Designing a nanobody against a DUF465 domain-containing protein

The target is a DUF465 domain-containing protein from Alphaproteobacteria: MLNRFLSLRRRHAALDAAVETEQARPAPDTLTLTRLKKEKLAVKEELITAARNRVRRKLRRSHLKYPLQGV

The starting nanobody, numbered sequentially along its chain, is: QVQLVESGGGLAQAGGSLRLSCAASGRTSSIIFMAWFRQPPGKEREFVAAGFRGIDITYYADSVKGRFTISRDNAKNTVYLQMNSLKPEDTAVYYCAADALSPSGSSETEFYWGQGTQVTVSS

Modelled complex:
Amino acid sequence: MLNRFLSLRRRHAALDAAVETEQARPAPDTLTLTRLKKEKLAVKEELITAARNRVRRKLRRSHLKYPLQGV
Amino acid sequence: QVQLVESGGGLAQAGGSLRLSCAASGRTSSIIFMAWFRQPPGKEREFVAAGFRGIDITYYADSVKGRFTISRDNAKNTVYLQMNSLKPEDTAVYYCAADALSPSGSSETEFYWGQGTQVTVSS
Repeated sequence: MLNRFLSLRRRHAALDAAVETEQARPAPDTLTLTRLKKEKLAVKEELITAARNRVRRKLRRSHLKYPLQGV
Repeated sequence: QVQLVESGGGLAQAGGSLRLSCAASGRTSSIIFMAWFRQPPGKEREFVAAGFRGIDITYYADSVKGRFTISRDNAKNTVYLQMNSLKPEDTAVYYCAADALSPSGSSETEFYWGQGTQVTVSS
């Protein structure tokens, strides 16, 4: 399975390029731009969430020298 | 696979500024994101800021938002931490970190640490 960060990063770059292409047209399509920007924002939020989860996991491991007591 | 070297630490007065650098070398194309952590005296290591390679997305701990800025030099595989409005509570060893793809599998990643650089903020 491909790495989730790589997949999300590729999709964000593709959406960013698509927004730039549409904005550069003489008469940009507003509906297309709105859709692309909404999708780009959703991918950005997924990337931040995935990174937050990775960081939290690393902090838990660096804080644990002994088994946790309880759940 | 990936080596990280921090620099730019030192002594600052409260309200002052410092800029940390983290130079990455080795398999730098495999890096997904880079981050700053810090370890205050007598405390456990804590997250400060992160940025993704190849995309302009950043994430900060609440305690540093508005005062610290992570940035990168695309050409040099280097990330920076600009620390403004420094407080004595910011005193810590600051560590650079990177999460990078494992060479053996595209679904696995490895987390790398730098050696740390001391930041001391006096009142």

None of these binders has been made or assayed, so every structure and every effect on binding is a prediction.

What does Gly105→Ser, in CDR3, do as a first step? The modelled interface deteriorates relative to the parent, the best design so far, which here is the starting nanobody. Gly105 has no lasting contact with the target, yet the serine variant cannot be placed reliably. Contacts do not explain this, though the loop may need a backbone shape that glycine adopts more easily.

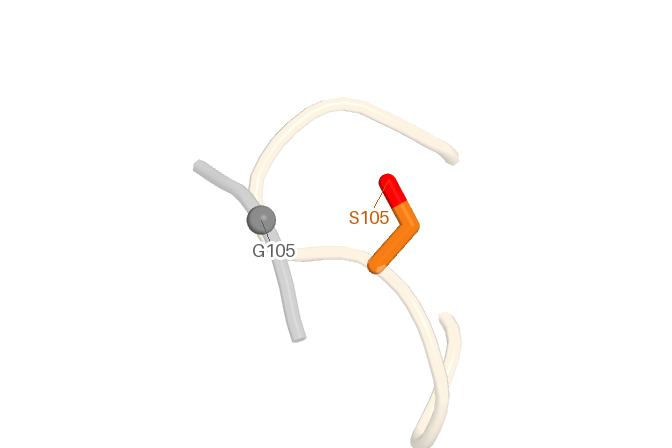
Gly105→Ser, with no target residue near enough to draw; in all close-ups the old side chain is gray, the new one orange and target residues blue. The close-ups each come from a single predicted structure, whose polar contacts are dashed; some don't hold up in repeat predictions, and the text doesn't count them.

How does Ile55→Tyr in CDR2 fare? It gives a poorer predicted binder. Ile55 rests against the target's His12, and with tyrosine there the binding arrangement becomes uncertain. A long, rigid ring may not fit where a compact branched side chain does.

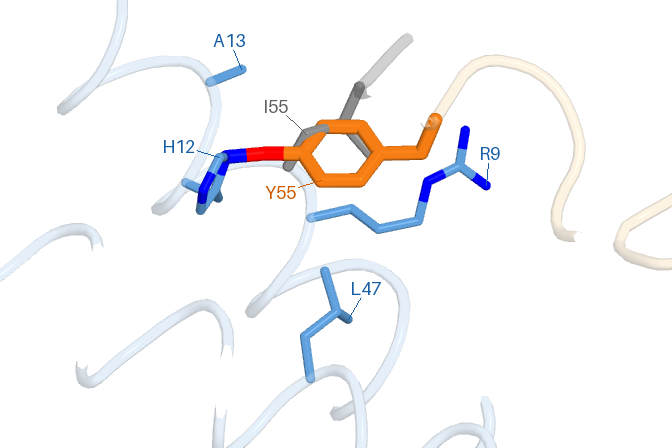
Ile55→Tyr, with target residues Arg9, His12, Ala13 and Leu47.

What follows from Tyr59→Asn + Thr109→Ile, in CDR2 and CDR3? Predicted affinity decreases. In the parent, Tyr59 lies against the target's Ile48 and Arg52 and hydrogen-bonds to the latter, while Thr109 hydrogen-bonds to the target's Arg54. The variant has no dependable placement. Asparagine lacks the ring's broad surface and isoleucine lacks a hydroxyl, so either mutation could be responsible.

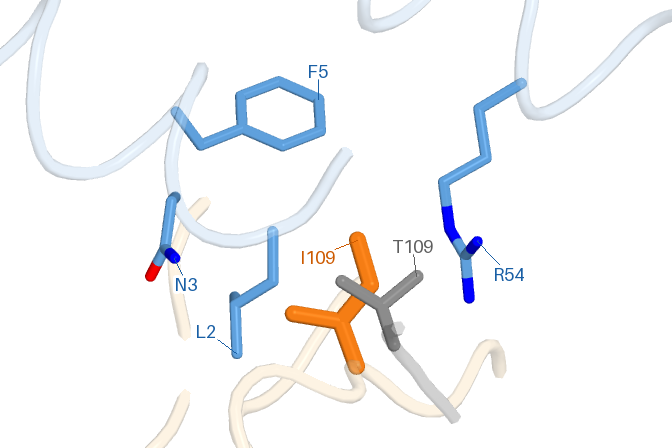
Thr109→Ile, with target residues Leu2, Asn3, Phe5 and Arg54.

What about Ile32→Met + Phe52→Trp, in CDR1 and CDR2? The pair is expected to hurt. Both original residues touch the target's Phe5, and Phe52 also meets Leu47 and Ala51. The replacements remain hydrophobic, but the model no longer settles on a complex. Shape may matter on this patch as much as nonpolar character, although the two mutations cannot be judged separately.

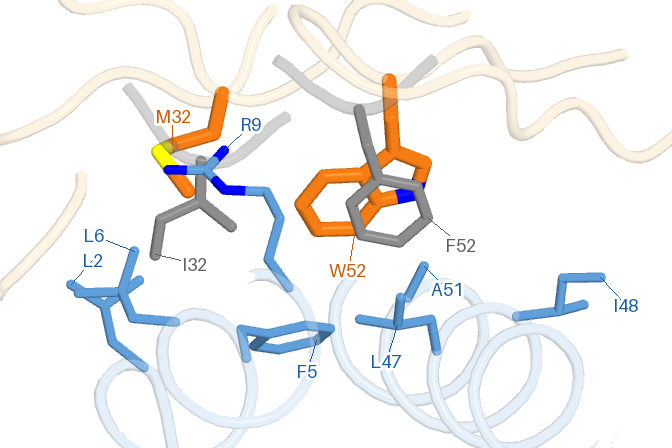
Ile32→Met + Phe52→Trp, with target residues Leu2, Phe5, Leu6, Arg9, Leu47, Ile48 and Ala51.

Where does Glu110→Tyr in CDR3 lead? Predicted affinity decreases sharply. Glu110 only grazes the target's Arg54, yet without it the nanobody's position is unresolved. So faint a contact hardly accounts for the loss. The negative charge may suit this basic stretch of the target, or the bulky ring may disturb the loop.

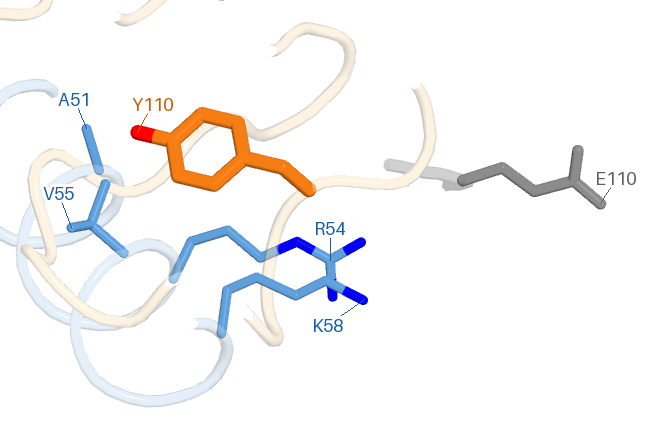
Glu110→Tyr, laid onto the parent's pose, with target residues Ala51, Arg54, Val55 and Lys58.

How does the design respond to Ile31→Val + Phe33→Tyr in CDR1? Predicted binding is essentially unchanged, and the parent stays. Valine skims the target's Arg9 just as isoleucine does. Tyr33 keeps the contact with the target's Phe5 but trades Arg54 and Val55 for Ala51, while the binder's Ser107 gains a contact with the target's Met1. These rearrangements appear to balance out.

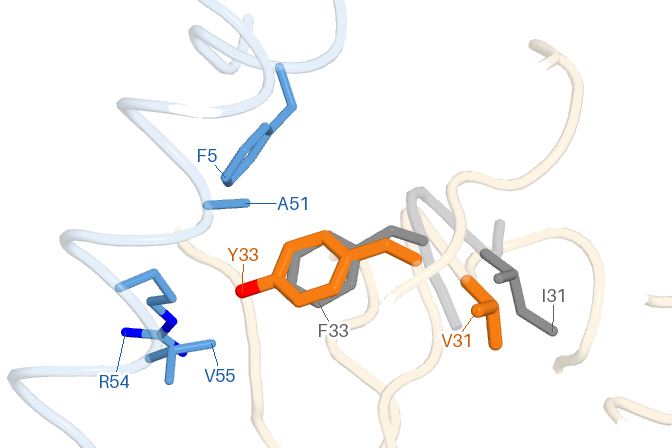
Ile31→Val + Phe33→Tyr, with target residues Phe5, Ala51, Arg54 and Val55.

What is the effect of Arg53→Met in CDR2? The modelled interface improves, and this variant becomes the parent. Arg53 makes a backbone hydrogen bond to the target's Arg9, but also brings its own positive charge close to that arginine. Neutral methionine keeps the bond, so relief of charge repulsion is the likely benefit. The binder's Tyr59 also gains contact with the target's Ala51, including a hydrogen bond to its backbone.

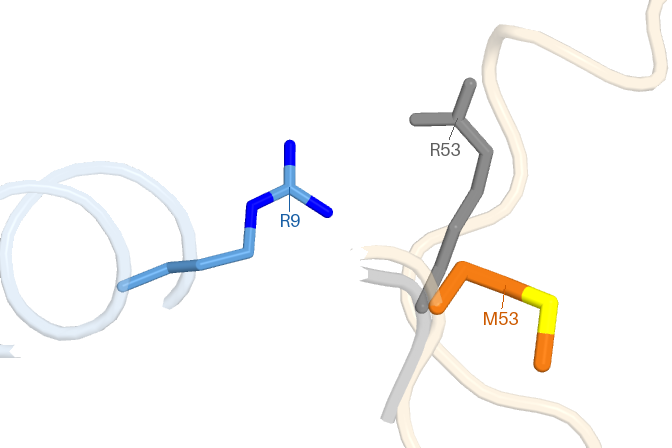
Arg53→Met, with the target's Arg9.

With Met53 in place, what does Gly105→Ser + Glu108→Asp in CDR3 do? This variant is a poorer predicted binder. Neither position holds the target steadily in the parent; afterwards Ser105 still does not, and Asp108 merely brushes the target's Leu2. Elsewhere, the binder's Ile57 and Trp113 pick up His12 and Leu59, respectively. However, its Phe33 loses Arg54, and the hydrogen bonds from its Tyr59 to Ala51 and its Ser107 to Asn3 disappear. The first step makes Ser105 the suspect, though this pair does not isolate it.

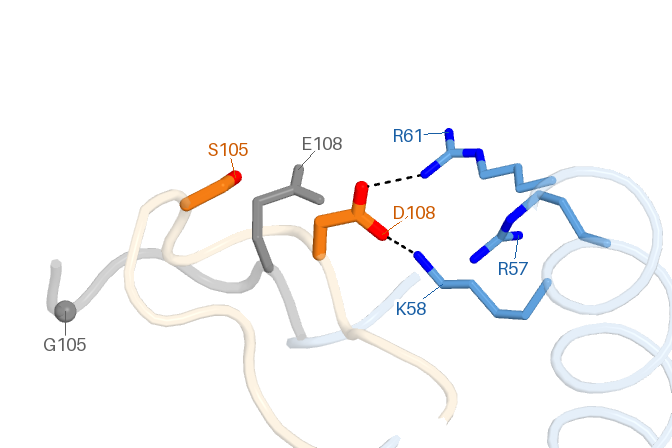
Gly105→Ser + Glu108→Asp, with target residues Arg57, Lys58 and Arg61.

What comes of Ser104→Asn, also in CDR3? Predicted affinity stays about level, and the mutation is not kept at this step. Neither side chain makes a persistent contact with the target, which fits a position that tolerates one small polar residue in place of another.

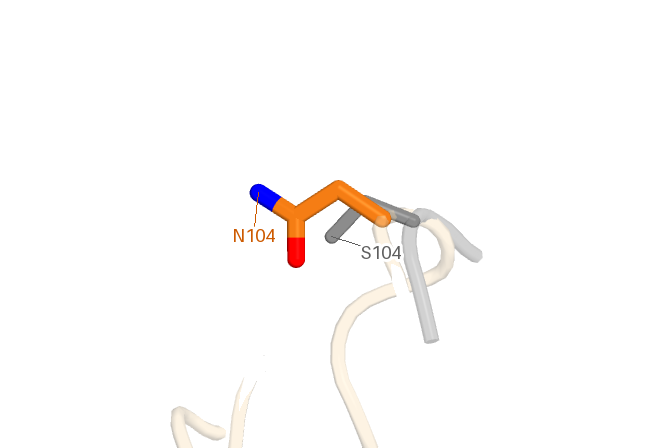
Ser104→Asn, with no target residue near enough to draw.

How does Ser107→Glu + Glu108→Asp, further along that loop, compare? The modelled interface is about as good as before, so the parent stands. Glu107 retains the backbone hydrogen bond to the target's Asn3, while its other contact moves from Asn3 to Met1. Position 108 stays out of steady contact. A bond made through the backbone can survive a change of side chain, which may explain the tolerance.

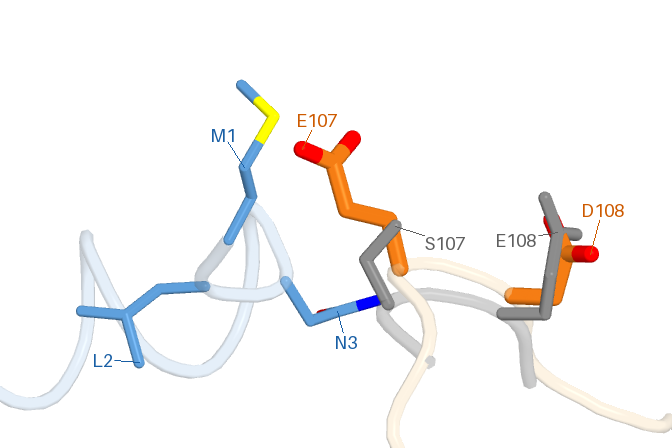
Ser107→Glu + Glu108→Asp, with target residues Met1, Leu2 and Asn3.

What happens with Phe111→Tyr in CDR3? The modelled interface deteriorates severely. Phe111 lies against the target's Lys58, and the tyrosine variant finds no reliable fit. The only addition is a hydroxyl, which suggests that the ring's tip has no spare room or no partner for a polar group.

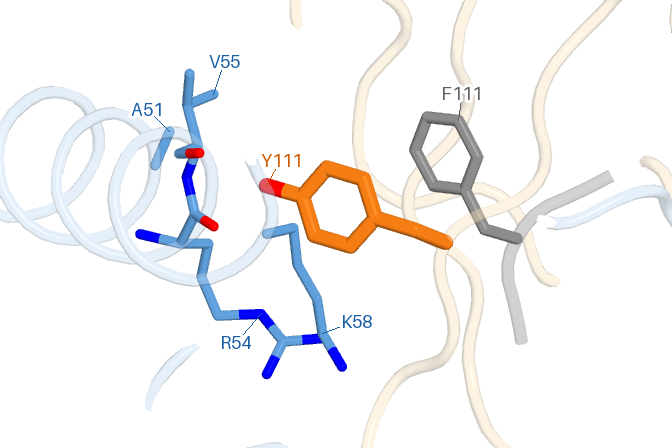
Phe111→Tyr, with target residues Ala51, Arg54, Val55 and Lys58.

And Ile32→Arg + Phe111→Tyr together? They are expected to hurt greatly. The parent's contacts, Ile32 with the target's Phe5 and Phe111 with its Lys58, give way to an ill-defined complex. Arginine seems an awkward substitute on a hydrophobic patch of a basic target, but Tyr111 alone already causes a large predicted loss, so the effect of Arg32 is unknown.

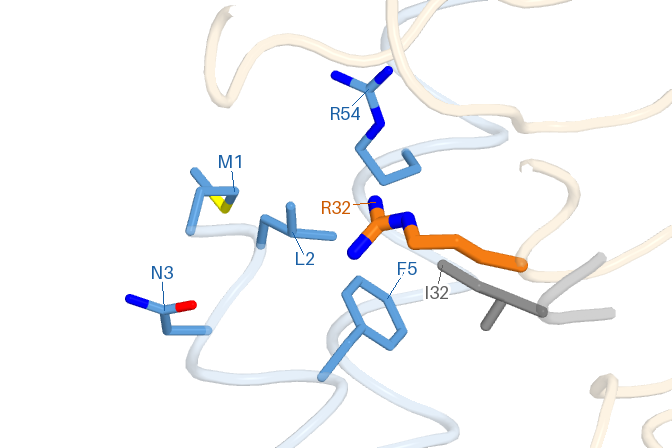
Ile32→Arg, with target residues Met1, Leu2, Asn3, Phe5 and Arg54.

What does Asp99→Leu + Ser104→Asn in CDR3 bring? Predicted affinity increases greatly, and both mutations pass into the new parent. Asp99 touches the target's Arg54 and forms a salt bridge with it. Leu99 gives up the bridge but still lies against Arg54 and now reaches the target's Phe5. The binder's Phe33 loses Arg54, while its Phe111 gains that residue and its Trp113 gains Lys58.

Asn104 remains out of steady contact and makes no appreciable difference alone on the same parent, so Leu99 very likely supplies the gain. Burying a charge means stripping away its water, a cost that a salt bridge does not always repay. Leucine probably fits better between an aromatic ring and the hydrocarbon stem of an arginine.

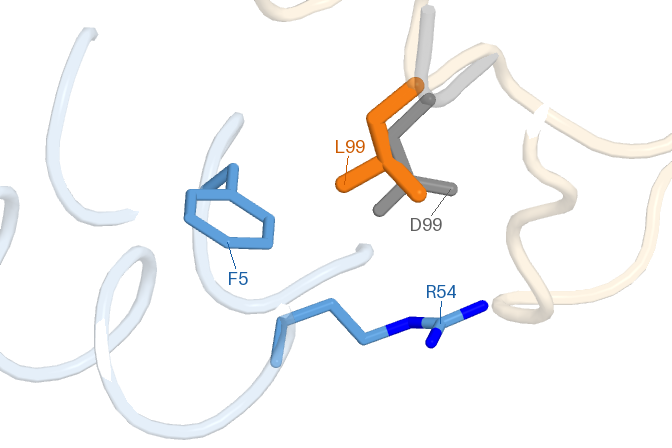
Asp99→Leu, with target residues Phe5 and Arg54.

On this parent, how does Ser107→Asn + Phe111→Trp in CDR3 turn out? It is a much poorer predicted binder. In the parent, Ser107 makes its backbone bond to the target's Asn3, and Phe111 nestles against Arg54, Val55 and Lys58. The variant cannot be positioned with any certainty. Crowding by tryptophan would agree with the tyrosine result at 111, but Asn107 may contribute too.

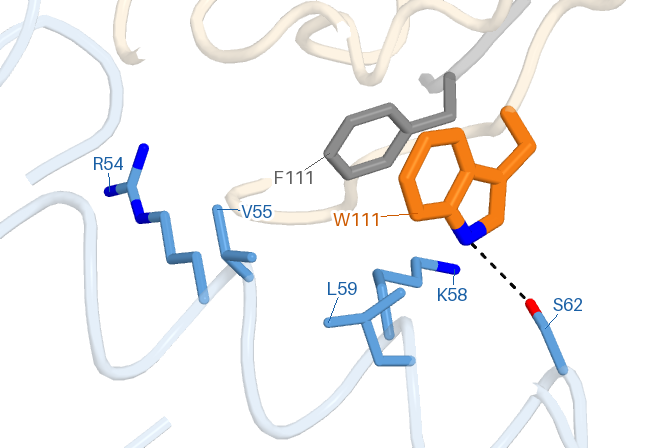
Phe111→Trp, with target residues Arg54, Val55, Lys58, Leu59 and Ser62.

What is the result of Phe52→Asn + Ile55→Val in CDR2? The modelled interface deteriorates markedly, leaving no well-defined binding mode. Phe52 covers the target's Phe5, Leu47 and Ala51, and Ile55 meets its His12. Asparagine is small and polar, and valine is a carbon shorter than isoleucine. Lost hydrophobic packing is a plausible cause, though it cannot be apportioned between them.

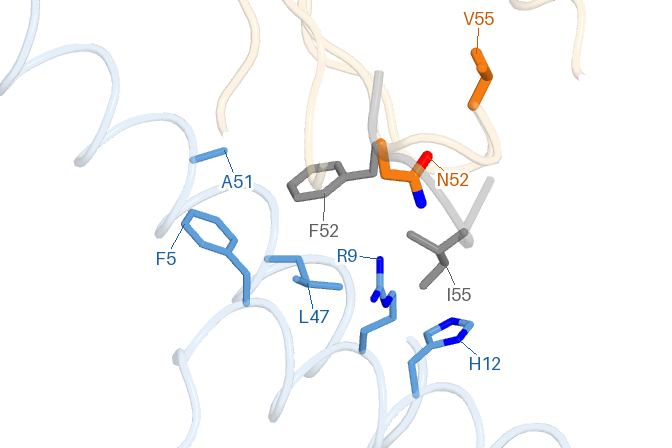
Phe52→Asn + Ile55→Val, laid onto the parent's pose, with target residues Phe5, Arg9, His12, Leu47 and Ala51.

What does Phe52→Tyr + Ser107→Val, in CDR2 and CDR3, yield? Predicted affinity decreases steeply, and the nanobody's placement is again in doubt. Tyrosine brings a hydroxyl to the nonpolar patch of the target's Phe5, Leu47 and Ala51. Branched valine might distort the backbone through which Ser107 bonds to the target's Asn3. Every variant at 52 fares badly in the predictions, whether larger or smaller, but each carries a second mutation.

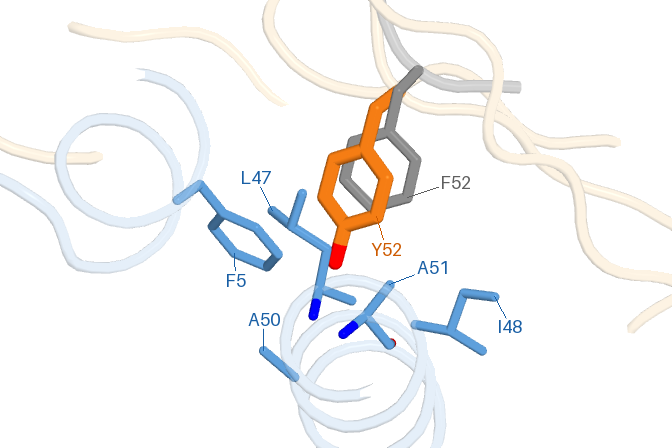
Phe52→Tyr, laid onto the parent's pose, with target residues Phe5, Leu47, Ile48, Ala50 and Ala51.

The best design overall carries Arg53→Met + Asp99→Leu + Ser104→Asn. It is a far better predicted binder than the starting nanobody, although its modelled interface is only moderately certain.

Its sequence is: QVQLVESGGGLAQAGGSLRLSCAASGRTSSIIFMAWFRQPPGKEREFVAAGFMGIDITYYADSVKGRFTISRDNAKNTVYLQMNSLKPEDTAVYYCAALALSPNGSSETEFYWGQGTQVTVSS

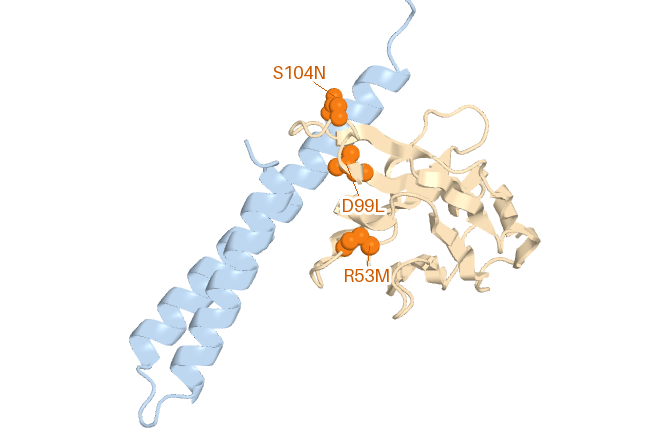
The final complex, with the target in pale blue, the binder in pale orange and the side chains that differ from the start as orange spheres.

The predictions favor closely fitting hydrophobic side chains on this largely helical site, despite its many positive charges. The target's Phe5 is a hub for the binder's Ile32, Phe33, Phe52 and Leu99. Phe52 extends to Leu47 and Ala51, and Phe111 covers Arg54, Val55 and Lys58. Around them, Ile55 meets His12, Ile57 meets Lys44 and Ile48, and Leu101 meets Asn3 and Leu6. The binder's framework contributes too, with Phe37 and Phe47 on Val55 and Trp113 on Lys58.

Polar support in the model comes from the backbones of the binder's Met53 and Ser107, bonded to Arg9 and Asn3, and from its Tyr59, Thr109 and Glu44, bonded to Ala51, Arg54 and His63, respectively. The clearest preferences are for a neutral residue at 53, a leucine over the salt-bridging aspartate at 99, and phenylalanine at 111. The predictions argue against a positive charge beside the target's Arg9, tyrosine at 55, 110 or 111, and serine in place of Gly105. With less certainty, because the evidence comes from paired mutations, they also favor leaving Ile32, Phe52, Tyr59 and Thr109 as they are.